The target is an OB-fold nucleic acid binding domain-containing protein from the Bacillus cereus group: MAERTHACGKVTVEAVGQTVQLKGWVQKRRDLGGLIFIDLRDRTGIVQVVFNPETSKEALEVAETIRSEYVLHVEGTVVERGEGAINDNMATGLIEVQATKVNVLNAAKTTPIIISDDTDASED

The starting design is a 64-residue helical minibinder: RDEFERFEDIFLTMMEIFAEDGGPWEEFERFARDLFEQRGIPEEEFDELVDRYEPEYRALLENR

In silico complex, binder last:
């Protein structure tokens, strides 16, 4: 299992400028004009993760496949939200995470190393 | 097609994350049940996951 550096609800303004690694599940996914915003949740709370092609096109491409309930490992840089984007309804509402990498953890049971002679080419 | 298998994968991944924090089984069950209910998974299918994996969760905590 990939390691994490912070719990989602514990990322604060003190982390601005730092690279963090988070694990949690998708509470909400929003697709806005080429950007993807994810409310990533764990037992401590929620933090907004932003996928921007200028930050990482590869991470954005993975985020395009993400559904609600998926479990993710995210690496990214903590930044302050712009004044108009501050969310007073979240404890982490002053900051967000600009994603540089993302992995979908709930798909880990599929392994390309294990090759069956008869059925692995079939996806249901 | 097989939404139960996909949700089983999610259940197991959440379980590992909760175990890293040392959270009690009851807290994990509550969070996972809420998530699965929101997605419309039949309660009996969720209960099957609970029955199957509660012993494994307790074993994960014992390996800390």
């Amino acid at each position: 299992m990939a390691e994490r550096t912070h719990a989602c609800g514990k990322v604060t303004v003190e982390a601005v400028g730092q690279t963090v690694q988070l694990k949690g599940w998708v509470q909400k996914r929003r697709d806005l004009g080429g950007l993807i915003f994810i409310d990533l949740r764990d037992r401590t709370g929620i933090v907004q993760v932003v996928f921007n092609p200028e930050t990482s096109k590869e991470a954005l491409e993975v985020a395009e496949t993400i559904r609600s309930e998926y479990v993710l490992h995210v690496e990214g840089t903590v930044v302050e939200r712009g004044e108009g984007a501050i969310n007073d309804n979240m404890a982490t509402g002053l900051i967000e995470v600009q994603a540089t990498k993302v992995n979908v953890l709930n798909a880990a049971k599929t392994t390309p190393i294990i090759i069956s002679d008869d059925t692995d080419a079939s996806e249901d | 097609r097989d939404e139960f298998e996909r949700f089983e994968d999610i259940f197991l991944t959440m379980m590992e994350i909760f175990a890293e924090d040392g959270g009690p089984w009851e807290e994990f069950e509550r969070f996972a049940r809420d998530l699965f209910e929101q997605r419309g998974i039949p309660e009996e299918e969720f209960d099957e996951l609970v029955d199957r994996y509660e012993p494994e969760y307790r074993a994960l905590l014992e390996n800390r």

The target site centres on strands bearing Trp25 and Val71, beside helical Leu105 and Asn106. Around them lie basic Arg4, Lys23, Arg41 and Arg43, and a loop carrying Ser68 and Glu69. All structures and binding outcomes here are computed, and none has been measured.

Each step is compared with the reference, the best design so far. Mutations carry forward only when they produce a new reference.

## Step 1

Consider threonine 13 to alanine. Predicted affinity rises, making this the reference. The starting design has no reliable placement on the target, whereas Ala13, in helix 1, now nestles against target Val71, Leu105 and Asn106. Threonine's branched, hydroxyl-bearing side chain probably fits this partly hydrophobic patch poorly.

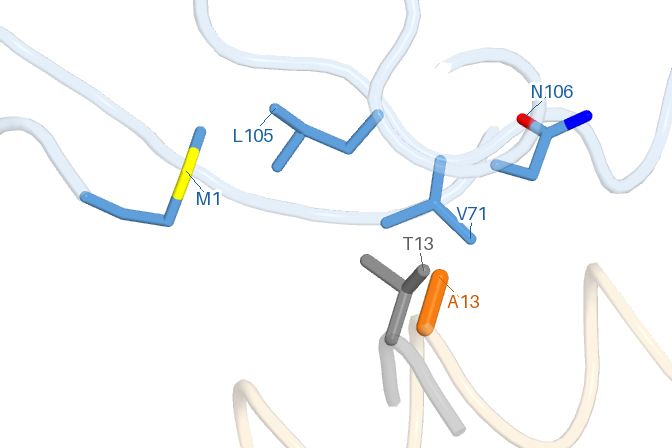
Threonine 13 (old side chain, gray) to alanine (new, orange), with target Val71, Leu105 and Asn106 (blue). Dashes in these pictures mark polar contacts in a single prediction; some don't hold up in repeat predictions, and the text doesn't count them.

## Step 2

As a result of leucine 12 to serine, phenylalanine 18 to histidine and arginine 39 to glutamate, predicted affinity is essentially unchanged. Position 12 has no steady partner. His18 keeps target Arg43 but loses Trp25. In helix 2, Glu39 puts a like charge beside target Glu69, replacing a salt bridge. Binder Arg6 picks up that bridge, perhaps compensating.

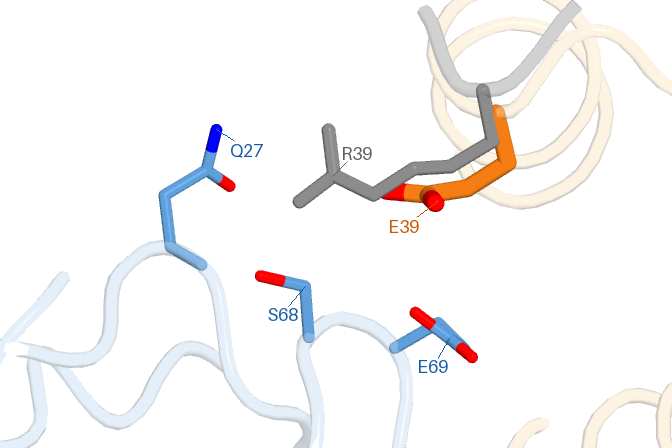
Arginine 39 to glutamate, with target Gln27, Ser68 and Glu69.

## Step 3

Isoleucine 17 to aspartate and phenylalanine 18 to methionine bring a large predicted loss in complex formation. In the reference, Ile17 rests on target Lys23 and Val71, and Phe18 on target Trp25 and Arg43. The variant cannot be placed reliably. Burying a charge and removing a ring could each contribute.

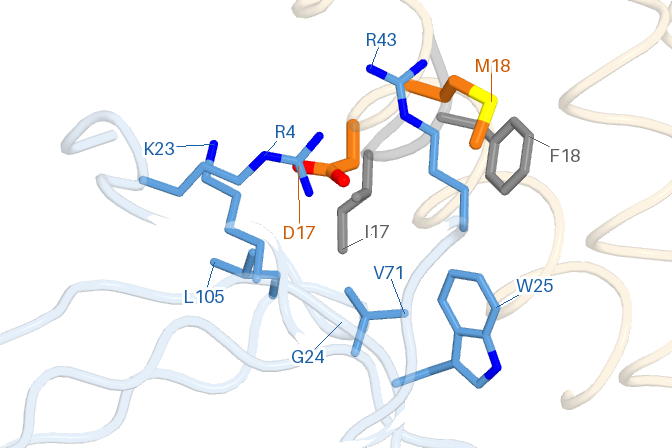
Isoleucine 17 to aspartate and phenylalanine 18 to methionine, with target Lys23, Trp25, Arg43 and Val71.

## Step 4

Consider glutamate 16 to aspartate. Modelled affinity stays about level. This helix 1 residue only grazes the target, at Met1 before and Ile113 after, so its length seems unimportant.

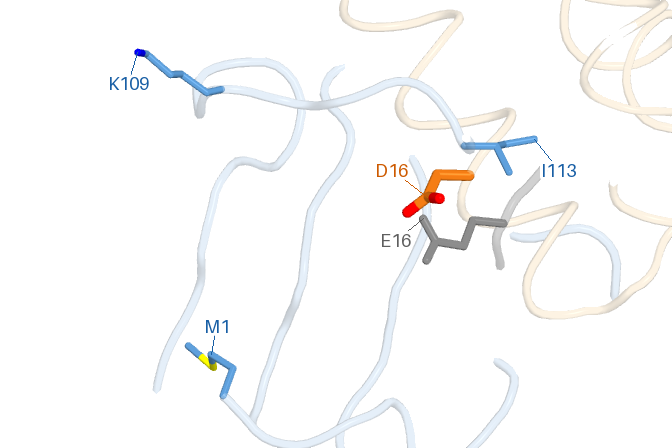
Glutamate 16 to aspartate, with target Met1, Lys109 and Ile113.

## Step 5

With arginine 6 to tyrosine, alanine 13 to asparagine and aspartate 34 to glutamate, predicted affinity is neither gained nor lost. Position 6 exchanges a like-charge approach to target Arg67 for packing against Tyr70. Asn13 keeps alanine's partners, and Glu34 gains a salt bridge to target Arg41. These contacts look helpful and do not explain the flat result.

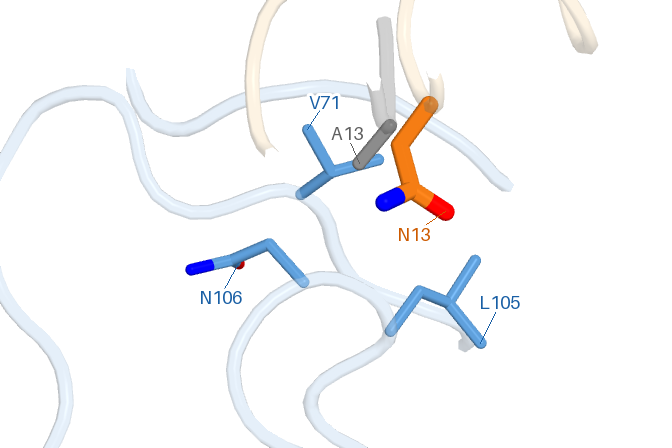
Alanine 13 to asparagine, with target Val71, Leu105 and Asn106.

## Step 6

Isoleucine 10 to valine and leucine 35 to histidine give a computed gain in complex formation, and both enter the reference. Val10 retains contact with target Glu69 and Asn106. His35, in helix 2, lies against target Trp25 and Glu69 as leucine does, but adds a hydrogen bond to the Glu69 backbone. That bond may help, though the mutations are not tested separately. Meanwhile, binder Arg39 trades its salt bridge with target Glu69 for a bond to the Val26 backbone.

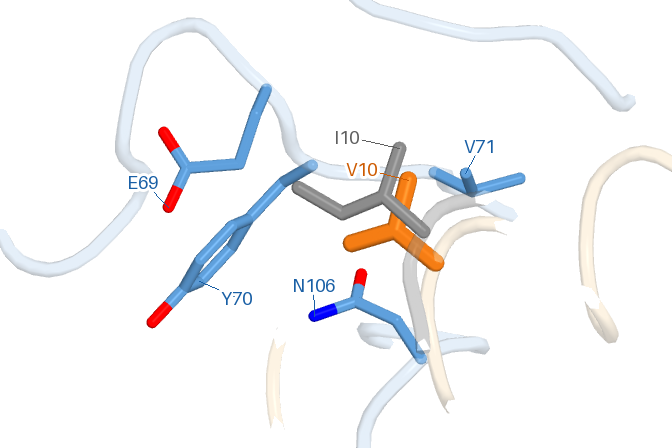
Isoleucine 10 to valine, with target Glu69 and Asn106.

## Step 7

Consider arginine 39 to asparagine. Predicted affinity rises sharply, and this becomes the reference. Both residues touch target Ser68 and Glu69 and hydrogen-bond to Ser68, but asparagine gives up the bond to Val26. The contacts alone do not explain the gain. A short, neutral side chain may cost less to immobilize and desolvate.

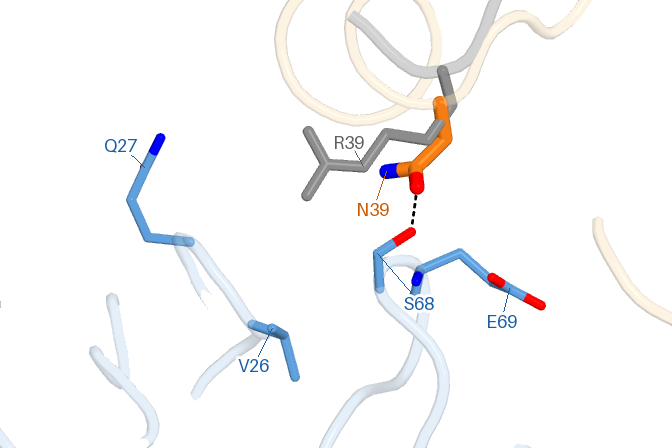
Arginine 39 to asparagine, with target Val26, Ser68 and Glu69.

## Step 8

As a result of histidine 35 to phenylalanine, much predicted affinity is lost. The ring still meets target Trp25 and Glu69 but cannot hydrogen-bond to the Glu69 backbone. Binder Val10 and Asn39 also lose packing against the same loop. This single mutation suggests that histidine's polarity and compact ring matter here.

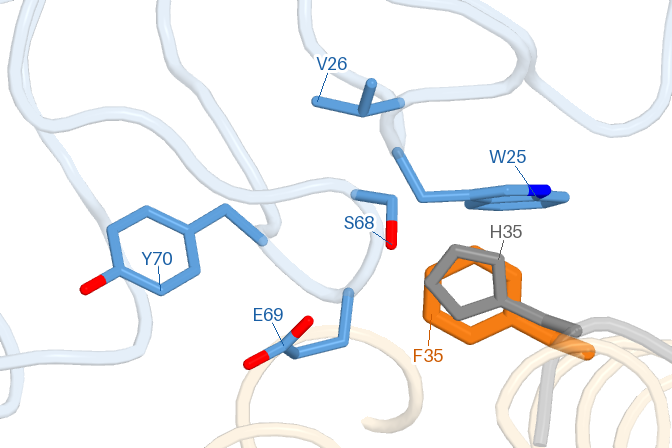
Histidine 35 to phenylalanine, with target Trp25, Ser68 and Glu69.

## Step 9

For methionine 14 to phenylalanine with glutamate 16 to threonine, the modelled consequence is a loss in binding. Phe14 keeps target Trp25 and adds Val71, binder Ile17 gains contact with both, and position 16 remains peripheral. The added contacts leave the loss unexplained, though a rigid ring may fit less comfortably than flexible methionine.

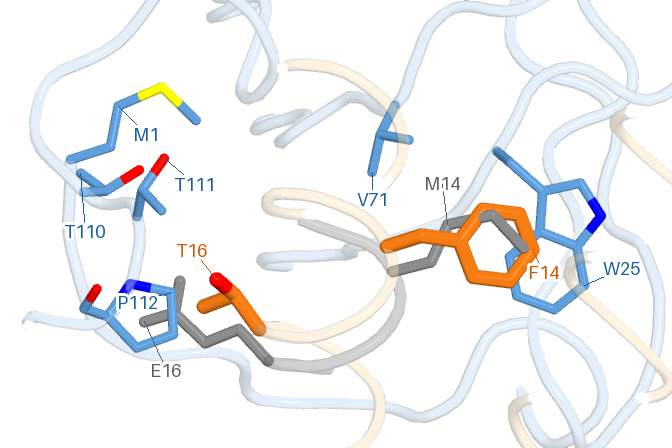
Methionine 14 to phenylalanine and glutamate 16 to threonine, with target Met1, Trp25, Val71 and Thr110.

## Step 10

Consider aspartate 9 to serine and isoleucine 17 to tyrosine. Expected affinity falls steeply. Ser9 stays against target Asn106 and adds a bond to its backbone. Tyr17 leaves target Lys23 and Gly24 to lie against Arg4, Trp25, Asp42 and Arg43, while binder Glu20 loses its salt bridge to Arg4. Despite new hydrogen bonds, tyrosine may be too large for isoleucine's place.

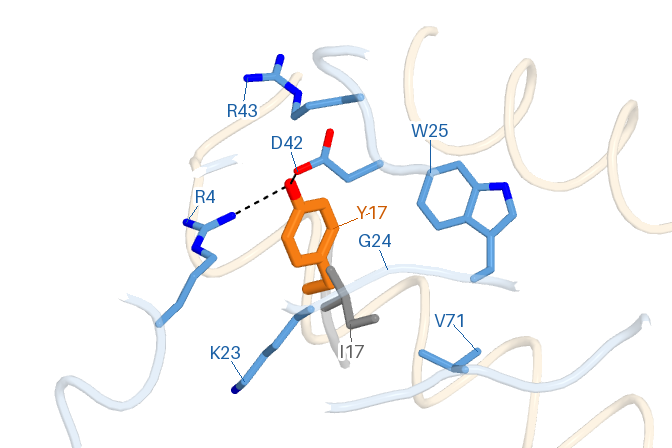
Isoleucine 17 to tyrosine, with target Arg4, Lys23, Gly24, Trp25, Asp42 and Arg43.

## Step 11

With aspartate 21 to tryptophan and histidine 35 to lysine, predicted affinity declines. Trp21 touches target Arg4 and Arg43, but the salt bridges to Arg4 from binder positions 20 and 21 disappear. Lys35 bonds to the target backbone at Val26 and Ser68 instead of Glu69. Either change could be responsible.

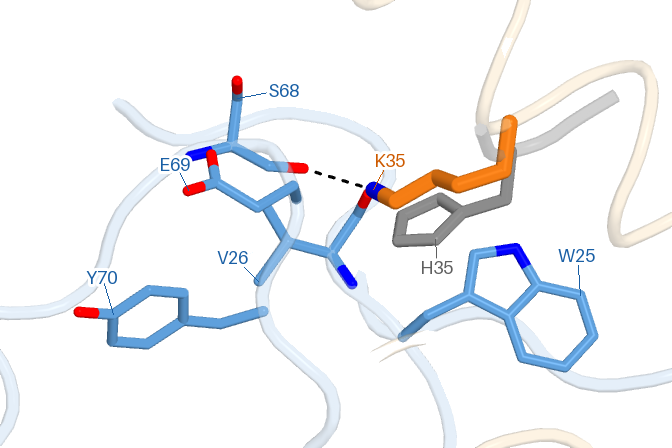
Histidine 35 to lysine, with target Trp25, Val26, Ser68 and Glu69.

## Step 12

Glutamate 8 to methionine and glutamate 20 to tryptophan produce a large computed loss in complex formation. Position 8 has no lasting target contact in either form. Glu20 pairs with target Arg4 and Lys23, whereas Trp20 merely leans on Arg4, and the binder shifts position. The lost charge pairing is the likelier cause.

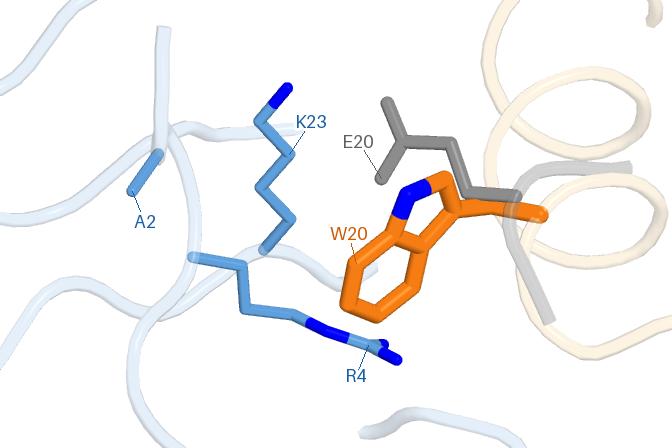
Glutamate 20 to tryptophan, with target Arg4 and Lys23.

## Step 13

Consider leucine 12 to glutamate, phenylalanine 18 to tyrosine and tyrosine 53 to phenylalanine. Predicted affinity is lowered. Positions 12 and 53 sit outside the interface. Tyr18 gains a hydrogen bond to target Arg43 but leaves Trp25. Since His18 also leaves Trp25 in step 2 without a net penalty, that lost contact is at most a partial explanation.

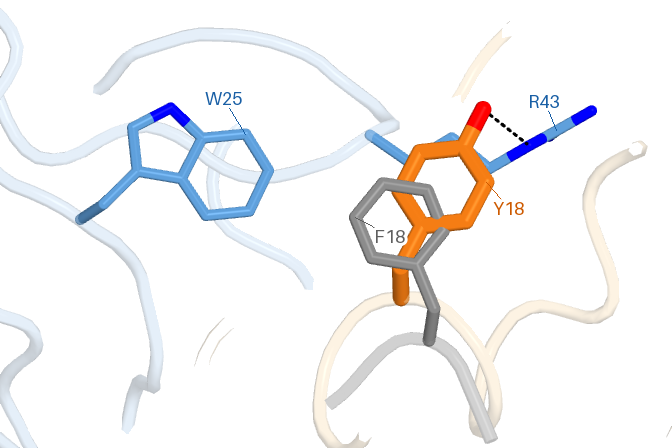
Phenylalanine 18 to tyrosine, with target Trp25 and Arg43.

## Step 14

As a result of alanine 13 to leucine and glutamate 56 to aspartate, modelled affinity drops. Position 56, in helix 3, has no steady target partner. Leu13 meets the same residues as alanine, but binder Asp9 loses contact with target Asn106. Leucine's bulk may ease this stretch of helix away.

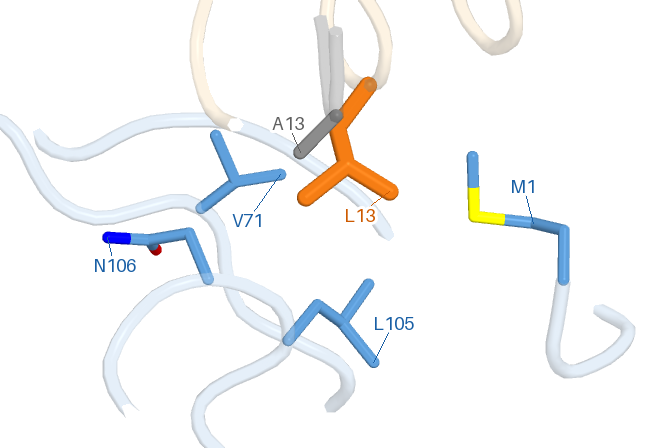
Alanine 13 to leucine, with target Val71, Leu105 and Asn106.

## Step 15

Aspartate 2 to threonine and aspartate 34 to glutamate yield a predicted gain in binding and a new reference. Position 2 stays outside the interface. Glu34, one methylene longer than aspartate, reaches from helix 2 to form a salt bridge with target Arg41. This plausibly explains the gain, although the same bridge brings no net benefit alongside the other mutations of step 5.

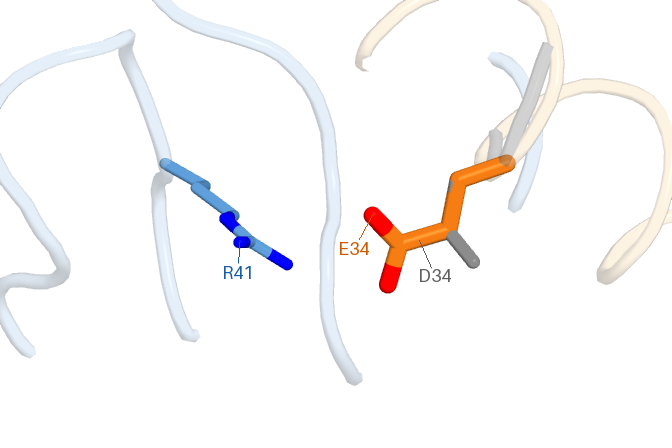
Aspartate 34 to glutamate, with target Arg41.

## Step 16

Consider glutamate 54 to arginine and leucine 60 to arginine. Predicted affinity is about the same as the reference's. Neither helix 3 position engages the target before or after, which probably explains why the change in charge is tolerated.

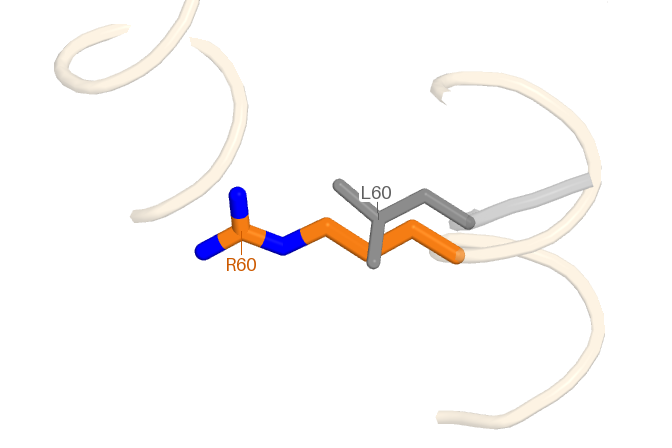
Leucine 60 to arginine, with no target residue near enough to draw.

## Step 17

As a result of glycine 23 to alanine, phenylalanine 31 to leucine and glutamate 54 to arginine, predicted affinity is gained, and all three are kept. Ala23, in the loop after helix 1, settles against target Arg43, which glycine only brushes. Leu31, in helix 2, keeps target Trp25 and Arg43 but releases Arg41. Arg54 again has no steady target contact. A better fit around Arg43 is plausible, but no mutation is isolated.

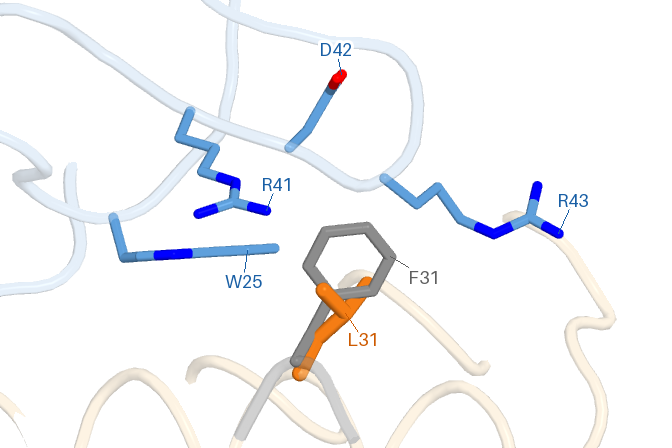
Phenylalanine 31 to leucine, with target Trp25, Arg41 and Arg43.

## The final design and what the target favors

The best design comes from step 17 and is predicted to bind far better than the start, with a confidently modelled interface: RTEFERFEDVFLAMMEIFAEDGAPWEEFERLAREHFEQNGIPEEEFDELVDRYRPEYRALLENR

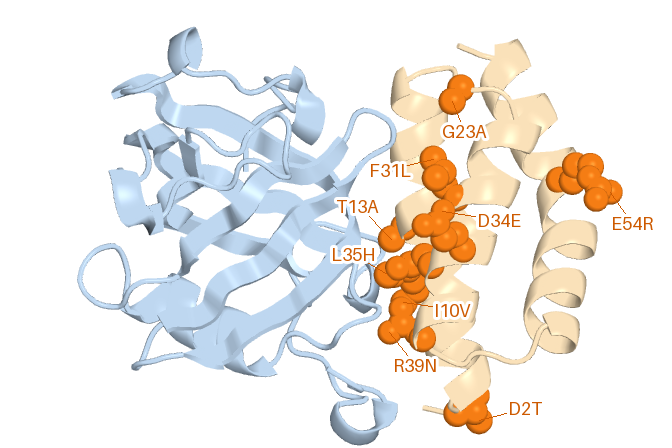
The final complex, with the target pale blue, the binder pale orange and side chains that differ from the start as orange spheres.

The predictions favor a closely fitted, largely hydrophobic face on binder helices 1 and 2. Small Ala13 sits against target Val71, Leu105 and Asn106, with binder Asp9 and Val10 also touching Asn106. Ile17 covers target Lys23 and Gly24, while Met14, Phe18, Leu31 and His35 surround target Trp25.

At the target's Ser68 and Glu69 loop, they favor compact hydrogen-bonding side chains. Binder His35 and Asn39 each have support from a single mutation, and nearby Gln38 bonds to target Gln27. Along the basic rim, they favor acids with enough reach: binder Glu20 pairs with target Arg4 and Lys23, Asp21 with target Arg4, Glu27 with target Arg43, and Glu34 with target Arg41.

The predictions disfavor threonine at binder position 13, phenylalanine at 35 and arginine at 39. With less certainty, because the mutations come in combinations, they also argue against leucine at 13, phenylalanine at 14, aspartate or tyrosine at 17, and tryptophan in place of the acids at 20 and 21. On this surface, fit and charge pairing appear to count for more than added bulk.